# Substitutions in a minibinder against an Acidimicrobiaceae monooxygenase

A helical surface rich in alanine and leucine offers few side chains for hydrogen bonding, so a binder must cover nonpolar groups of very different sizes while accommodating the acidic and polar residues beside them. The antibiotic biosynthesis monooxygenase of an Acidimicrobiaceae bacterium presents such a site, which a 93-residue minibinder engages through its second and third helices.

Target sequence: MLIVAGTINVDPADVPLLRAAAALMMAATHQEPGNIEYVFSVSVADPGNVQIFEIWESADDLEKHFTLPHMATFQSTLKELTITGRALHRYEVASSEPM

Starting binder sequence: DEEEDIVVEDIEDIKSKLDEIKDRAKKILEKSGDGDNKEARLIIALADMLNDYLDQYEKLSDDEKEEIKDAIKENFKELLELLLSLIEELEKQ

Structure prediction before any mutation:
């Protein structure tokens, strides 16, 4: 099980376009086999700071995700936005327990 | 329970509205002096992405469709509203 988490910073003027693109990306990604969680969140303190949180069953599922048409469209959309920072990490999950 | 079953006609209505959104964005591109407008091009790409999402849903088995139909129907409406809001705002410029 893998977690992908981090942030992107975008010019606040581009947030409406990012919101639409992210909503479409979440909708399409949730239909992928092996996706457990896929969410974008906007910081209430900084509307240009967008949090990304993903959970995948396997590395193979995540690799397949990168090959899909909705990922290509999303990446092309991001290239048109003013992105001022990006920090994403992949984490291997040793254990997961409900609290 | 606010559920309406997703039927072929509901999906065709969404697709028809996506075509209208794309035509409106294309008119903005034609009006642009160099034939380019970032927001209009992105709206077209996002409308195509929603069409692909609708097509992926239609390929699911009847059991899979039934399991998620209510959540997907609301999701389609929200996504369409986002695109409508984008093109309306762009047209005001």
């Amino acid at each position: 099980m893998l977690i992908v988490a981090g942030t992107i910073n975008v010019d606040p003027a581009d947030v409406p376009l990012l919101r639409a693109a992210a909503a479409l990306m979440m909708a399409a990604t949730h239909q992928e086999p092996g996706n457990i969680e896929y969410v974008f969140s906007v910081s209430v303190a900084d509307p240009g700071n967008v949090q990304i949180f993903e959970i995948w069953e396997s590395a193979d599922d995540l690799e397949k995700h990168f090959t899909l048409p909705h990922m290509a469209t999303f990446q092309s959309t991001l290239k048109e936005l003013t992105i001022t920072g990006r920090a994403l990490h992949r984490y291997e999950v040793a254990s997961s327990e409900p609290m | 329970d606010e559920e309406e079953d997703i039927v072929v006609e509901d999906i065709e209505d969404i697709k028809s509205k996506l075509d209208e959104i794309k035509d409106r964005a294309k008119k903005i591109l034609e009006k642009s002096g160099d034939g380019d407008n970032k927001e209009a091009r992105l709206i077209i790409a996002l409308a195509d992405m929603l069409n692909d999402y609708l097509d992926q849903y239609e390929k699911l088995s009847d059991d899979e469709k039934e399991e998620i139909k209510d959540a997907i129907k609301e999701n389609f409406k929200e996504l369409l509203e986002l695109l409508l809001s984008l093109i309306e705002e762009l047209e005001k410029q």

All structures and binding effects here come from computation, not experiment. Each mutant is compared with its parent, the best design at that point.

## L79M

Binder Leu79, on helix 3, rests against target Ala23 and Leu24. Methionine here is predicted to diminish binding. It keeps both neighbors, and binder Tyr53 gains a hydrogen bond to the backbone of target Ala27, so the contacts do not explain the decline.

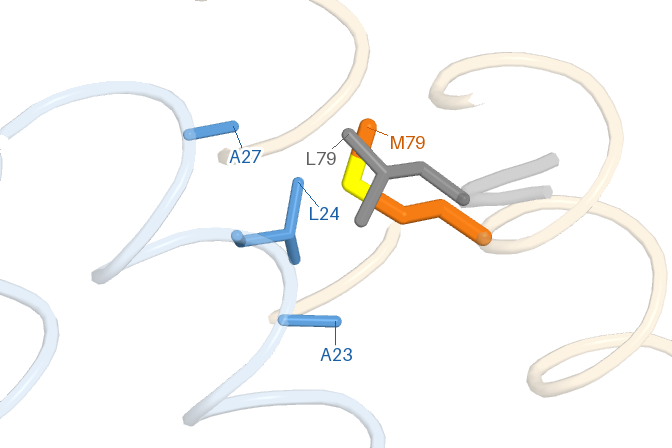
L79M near target Ala23, Leu24 and Ala27, with the old side chain gray, the new one orange and target residues blue. In every panel, a dashed line is a polar contact in that particular model; only those that persist from model to model count as bonds in the text.

## L79F

Phenylalanine replaces the same leucine over target Ala23 and Leu24. The mutant scores far below the parent. The ring also reaches target Ala27, but binder Leu86 loses target Pro16 and Leu17, and binder Met49 trades target His70 for Phe74. The added bulk may disturb packing farther along the helix.

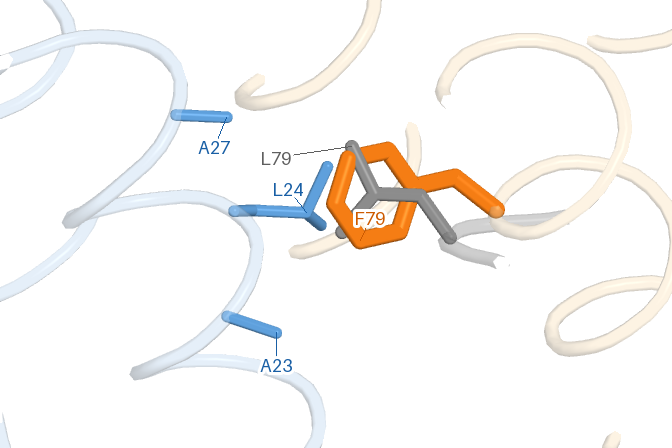
L79F beside target Ala23, Leu24 and Ala27.

## R41L, L50Y and Y53W

On binder helix 2, Arg41 forms a salt bridge with target Glu80, Leu50 touches target Leu24, and Tyr53 covers target Ala27 and Ala28. Changing all three is computed to be strongly unfavorable. No reliable binding pose emerges. The lost charge pair and the larger rings are plausible causes but cannot be separated.

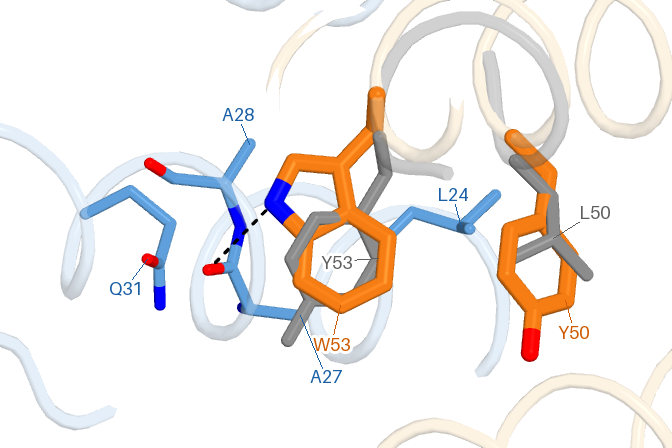
Y53W and L50Y with target Leu24, Ala27, Ala28 and Gln31.

## N75Q

Binder Asn75, on helix 3, only grazes target Ala27. Glutamine is predicted to boost binding, and the substitution is carried forward. Gln75 lies against Ala27, while binder Tyr53 gains contact with target Gln31. The extra methylene probably supplies the reach that asparagine lacks while preserving a polar tip.

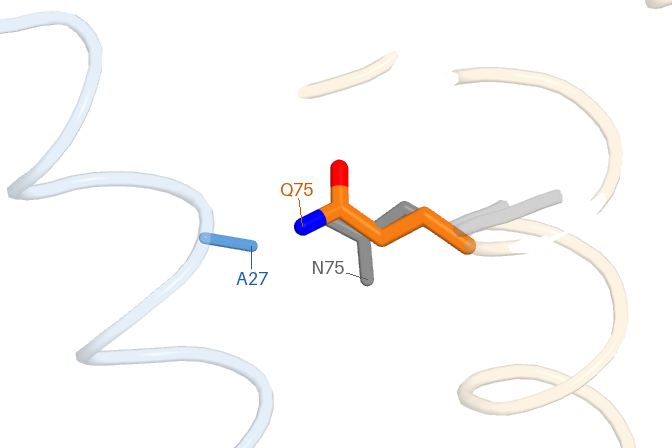
N75Q next to target Ala27.

## M49Y

Binder Met49, on helix 2, sits among target Leu24, Met25, His70 and Thr73. Tyrosine is expected to reduce affinity sharply. It exchanges target Met25 for Pro69 and hydrogen-bonds to the His70 backbone, while binder Leu46 and Leu50 both lose target Leu24. A rigid ring may hold the helix away from that leucine, outweighing the new bond.

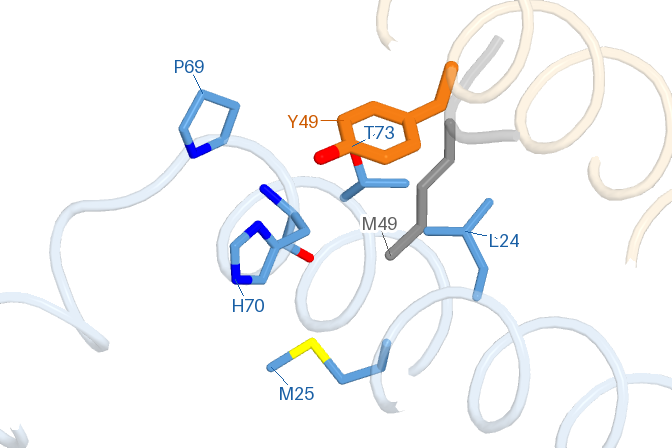
M49Y among target Leu24, Met25, Pro69, His70 and Thr73.

## E39D, L79Q and L83P

Binder Glu39, on helix 2, brushes target Leu17; on helix 3, Leu79 meets target Ala23 and Leu24, and binder Leu83 just reaches the latter. The triple mutant is predicted to be highly deleterious. Its placement on the target is uncertain. Proline may distort helix 3, and glutamine brings an amide to a nonpolar patch, though neither effect is isolated.

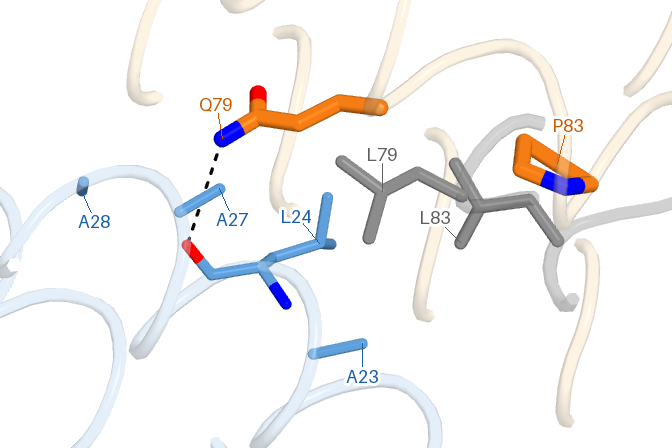
L79Q and L83P with target Ala23, Leu24, Ala27 and Ala28.

## K38S, L79F and L82V

Binder Lys38, on helix 2, pairs with target Asp14 and hydrogen-bonds to the backbone of target Glu80. On helix 3, binder Leu79 contacts target Ala23 and Leu24, and binder Leu82 covers target Ala20. This combination scores far below the parent and yields no dependable pose. L79F alone is predicted to be very costly, so the roles of the other substitutions remain unclear.

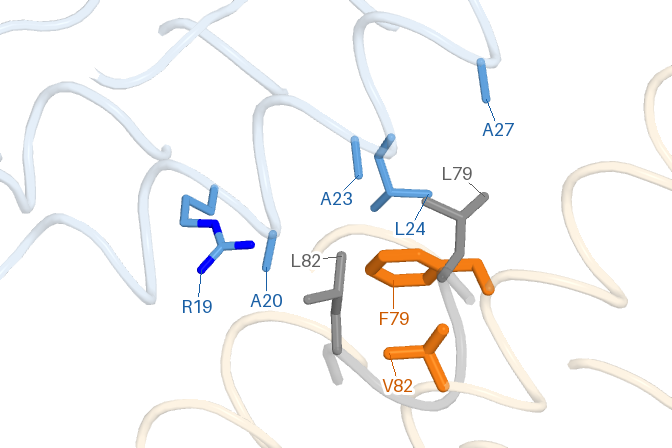
L79F and L82V with target Arg19, Ala20, Ala23, Leu24 and Ala27.

## L42V

Binder Leu42, on helix 2, lies between target Leu17, Thr77 and Glu80. Shortening it to valine is computed to be favorable, and L42V joins N75Q in the parent. Valine retains all three contacts, and binder Leu46 gains target Ala20. A more compact nonpolar group may let the helix settle closer.

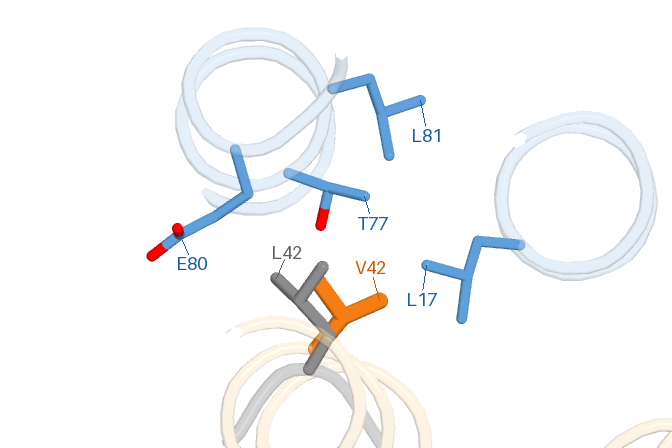
L42V amid target Leu17, Thr77, Glu80 and Leu81.

## M49G

Glycine removes the binder side chain that touches target Leu24, Met25, His70 and Thr73. The change is predicted to be neutral and is not kept. Gly49 only skims target Leu24 and Thr73. Binder Tyr53 picks up target Leu24 as binder Leu46 and Leu50 release it, and binder Leu86 loses target Ala20. Methionine apparently contributes little, or repacking compensates for its absence.

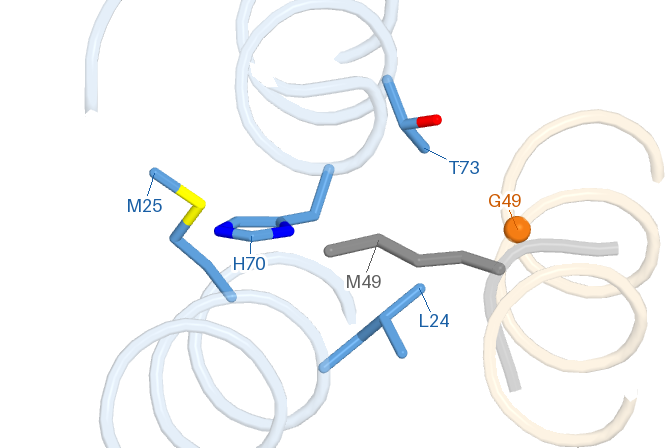
M49G facing target Leu24, Met25, His70 and Thr73.

## E39R, Y53Q and L86E

Binder Glu39 lies near the like-charged target Asp14. Binder Tyr53 covers target Ala27, Ala28 and Gln31, and binder Leu86, on helix 3, covers target Pro16, Leu17 and Ala20. Together the substitutions are predicted to diminish binding greatly.

Arg39 forms a salt bridge with target Asp14, hydrogen-bonds to the target Ala13 backbone and touches Leu17. Binder Gln53 gives up the ring's contacts for packing and a backbone hydrogen bond at target Leu24, while binder Glu86 loses target Ala20. The new polar bonds probably cannot repay the loss of hydrophobic cover.

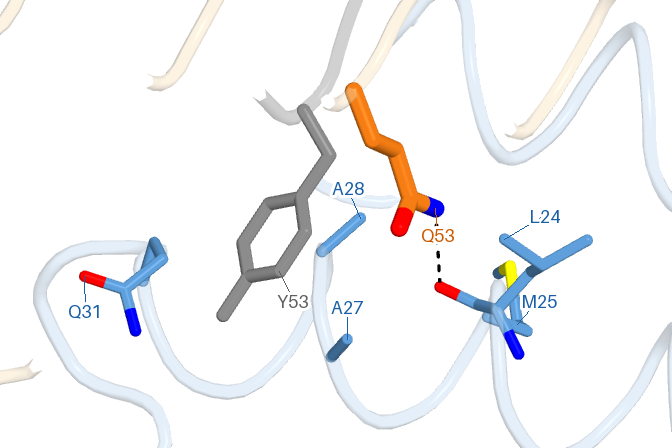
Y53Q with target Leu24, Met25, Ala27, Ala28 and Gln31.

## M49G, Y57F and I68H

Binder Met49 contacts target Leu24, Met25, His70 and Thr73, whereas binder Tyr57 (helix 2) and Ile68 (helix 3) have no consistent target partner. The mutant scores about level with the parent, which is retained. Gly49 behaves much as it does alone, Phe57 stays off the target, and His68 just grazes target Gln31. These two peripheral changes seem to matter little.

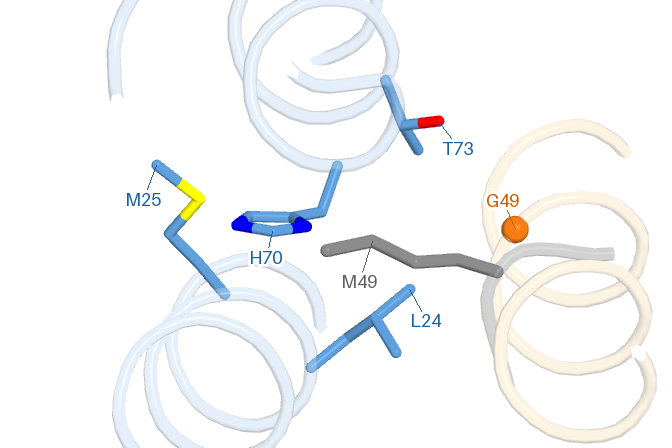
M49G in the triple mutant, with target Leu24, Met25, His70 and Thr73.

## L79F in the N75Q/L42V background

Binder Leu79 still rests on target Ala23 and Leu24 in this parent. Phenylalanine is again expected to reduce affinity substantially. It adds target Ala27, while binder Leu86 loses target Ala20. Leu86 thus gives up contact in both backgrounds, suggesting that the ring alters how helix 3 sits.

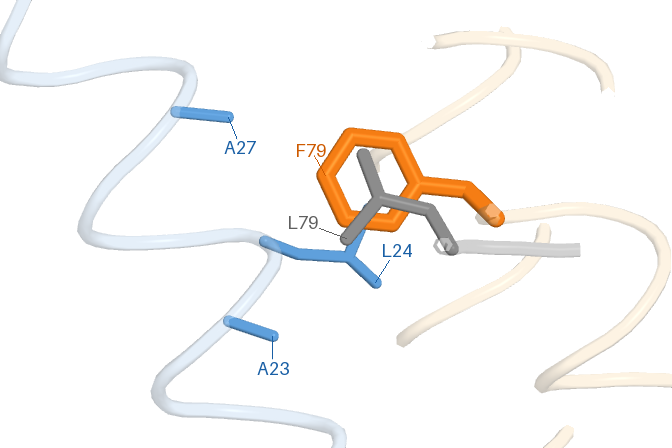
L79F with target Ala23, Leu24 and Ala27.

## Y53F

This substitution removes the hydroxyl from binder Tyr53, which lies over target Ala27, Ala28 and Gln31. Its computed effect is negligible, and tyrosine stays. Phenylalanine keeps Ala27 and Gln31 but loses Ala28, implying that the hydroxyl adds little in this parent.

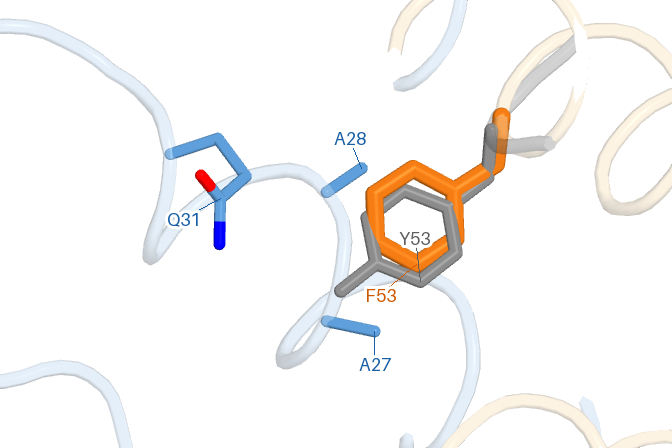
Y53F over target Ala27, Ala28 and Gln31.

## E39A, A45I and F76Y

On binder helix 2, Glu39 is close to target Asp14 and Ala45 scarcely reaches target Thr73; binder Phe76, on helix 3, makes no persistent target contact. The three substitutions are expected to enhance affinity, and the mutant becomes the parent.

Ala39 rests on target Leu17, Ile45 lightly touches target Thr73, Thr77 and Glu80, and binder Tyr76 remains outside the interface. Binder Lys38 gains packing with target Asp14 and a hydrogen bond to target Thr82, and binder Arg41 settles against target Glu80. Meanwhile, binder Leu46 and Leu50 lose target Leu24, and binder Met49 loses target Met25. Relief of charge repulsion is a plausible explanation, but no single substitution can be credited.

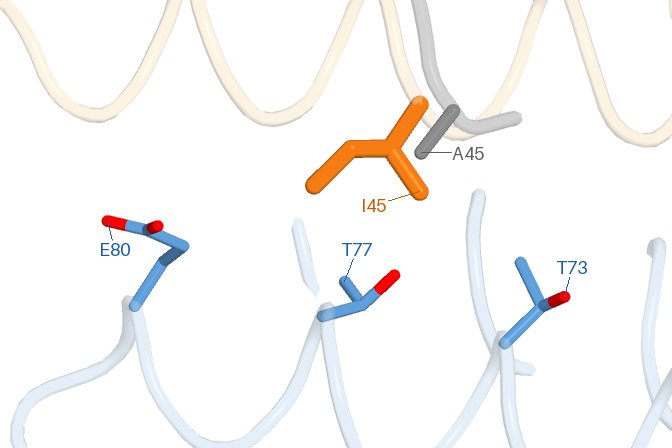
A45I near target Thr73, Thr77 and Glu80.

## L79Y

Tyrosine replaces binder Leu79 against target Ala23 and Leu24. The result is predicted to be strongly deleterious. Tyr79 keeps only Leu24, and binder Tyr53 loses its packing and backbone hydrogen bond there, although binder Leu46 regains that target residue. Binder Val42 loses target Thr77 as binder Ile45 gains target Ser76 and Thr77. As with phenylalanine, a large ring seems to unsettle distant contacts.

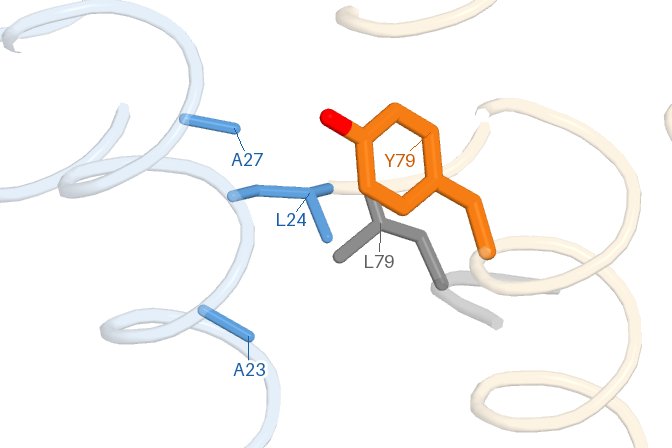
L79Y beside target Ala23, Leu24 and Ala27.

## V42N

Binder Val42 contacts target Leu17, Thr77 and Glu80. With asparagine, the mutant scores far below the parent. The pose shifts, and Asn42 keeps only Leu17. Binder Lys38 loses packing with target Asp14 and its bond to target Thr82, and binder Ala39 leaves Leu17. Binder Ile45, Leu46 and Met49 gain target Glu80, Leu17 and Ala21, respectively. Since asparagine is close to valine in size, its polarity is the likely problem.

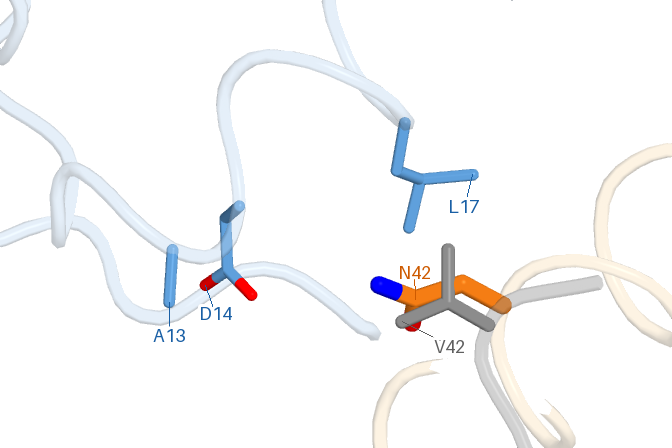
V42N with target Ala13, Asp14 and Leu17, the parent binder superimposed on the new pose.

## The design carrying E39A, L42V, A45I, N75Q and F76Y

The best design combines these five substitutions. It scores far above the starting binder, and its interface is predicted with confidence.

Final binder sequence: DEEEDIVVEDIEDIKSKLDEIKDRAKKILEKSGDGDNKAARVIIILADMLNDYLDQYEKLSDDEKEEIKDAIKEQYKELLELLLSLIEELEKQ

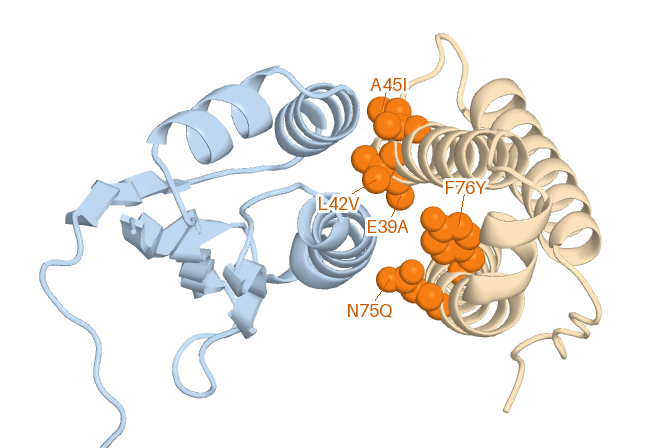
The final complex, with the target pale blue, the binder pale orange and side chains that differ from the start as orange spheres.

## What the target wants from a binder

The predictions favor a closely fitted nonpolar face. Binder position 42 prefers compact, hydrophobic valine between target Leu17, Thr77 and Glu80. At position 79, leucine suits target Ala23 and Leu24 better than methionine, phenylalanine or tyrosine. Binder Leu46, Leu82 and Leu86 complete the modelled cover around target Ala20, although none is varied alone. Position 53 accepts tyrosine or phenylalanine, and position 75 benefits from glutamine's reach toward target Ala27. Position 49 tolerates losing its side chain but not gaining tyrosine's bulk.

At the acidic edge, the favored design keeps binder Lys38 and Arg41 paired with target Asp14 and Glu80, with uncharged alanine at binder position 39. The predictions argue against aromatic rings at 79, asparagine at 42, and combinations that put polar groups or proline into the hydrophobic face, even when new hydrogen bonds form.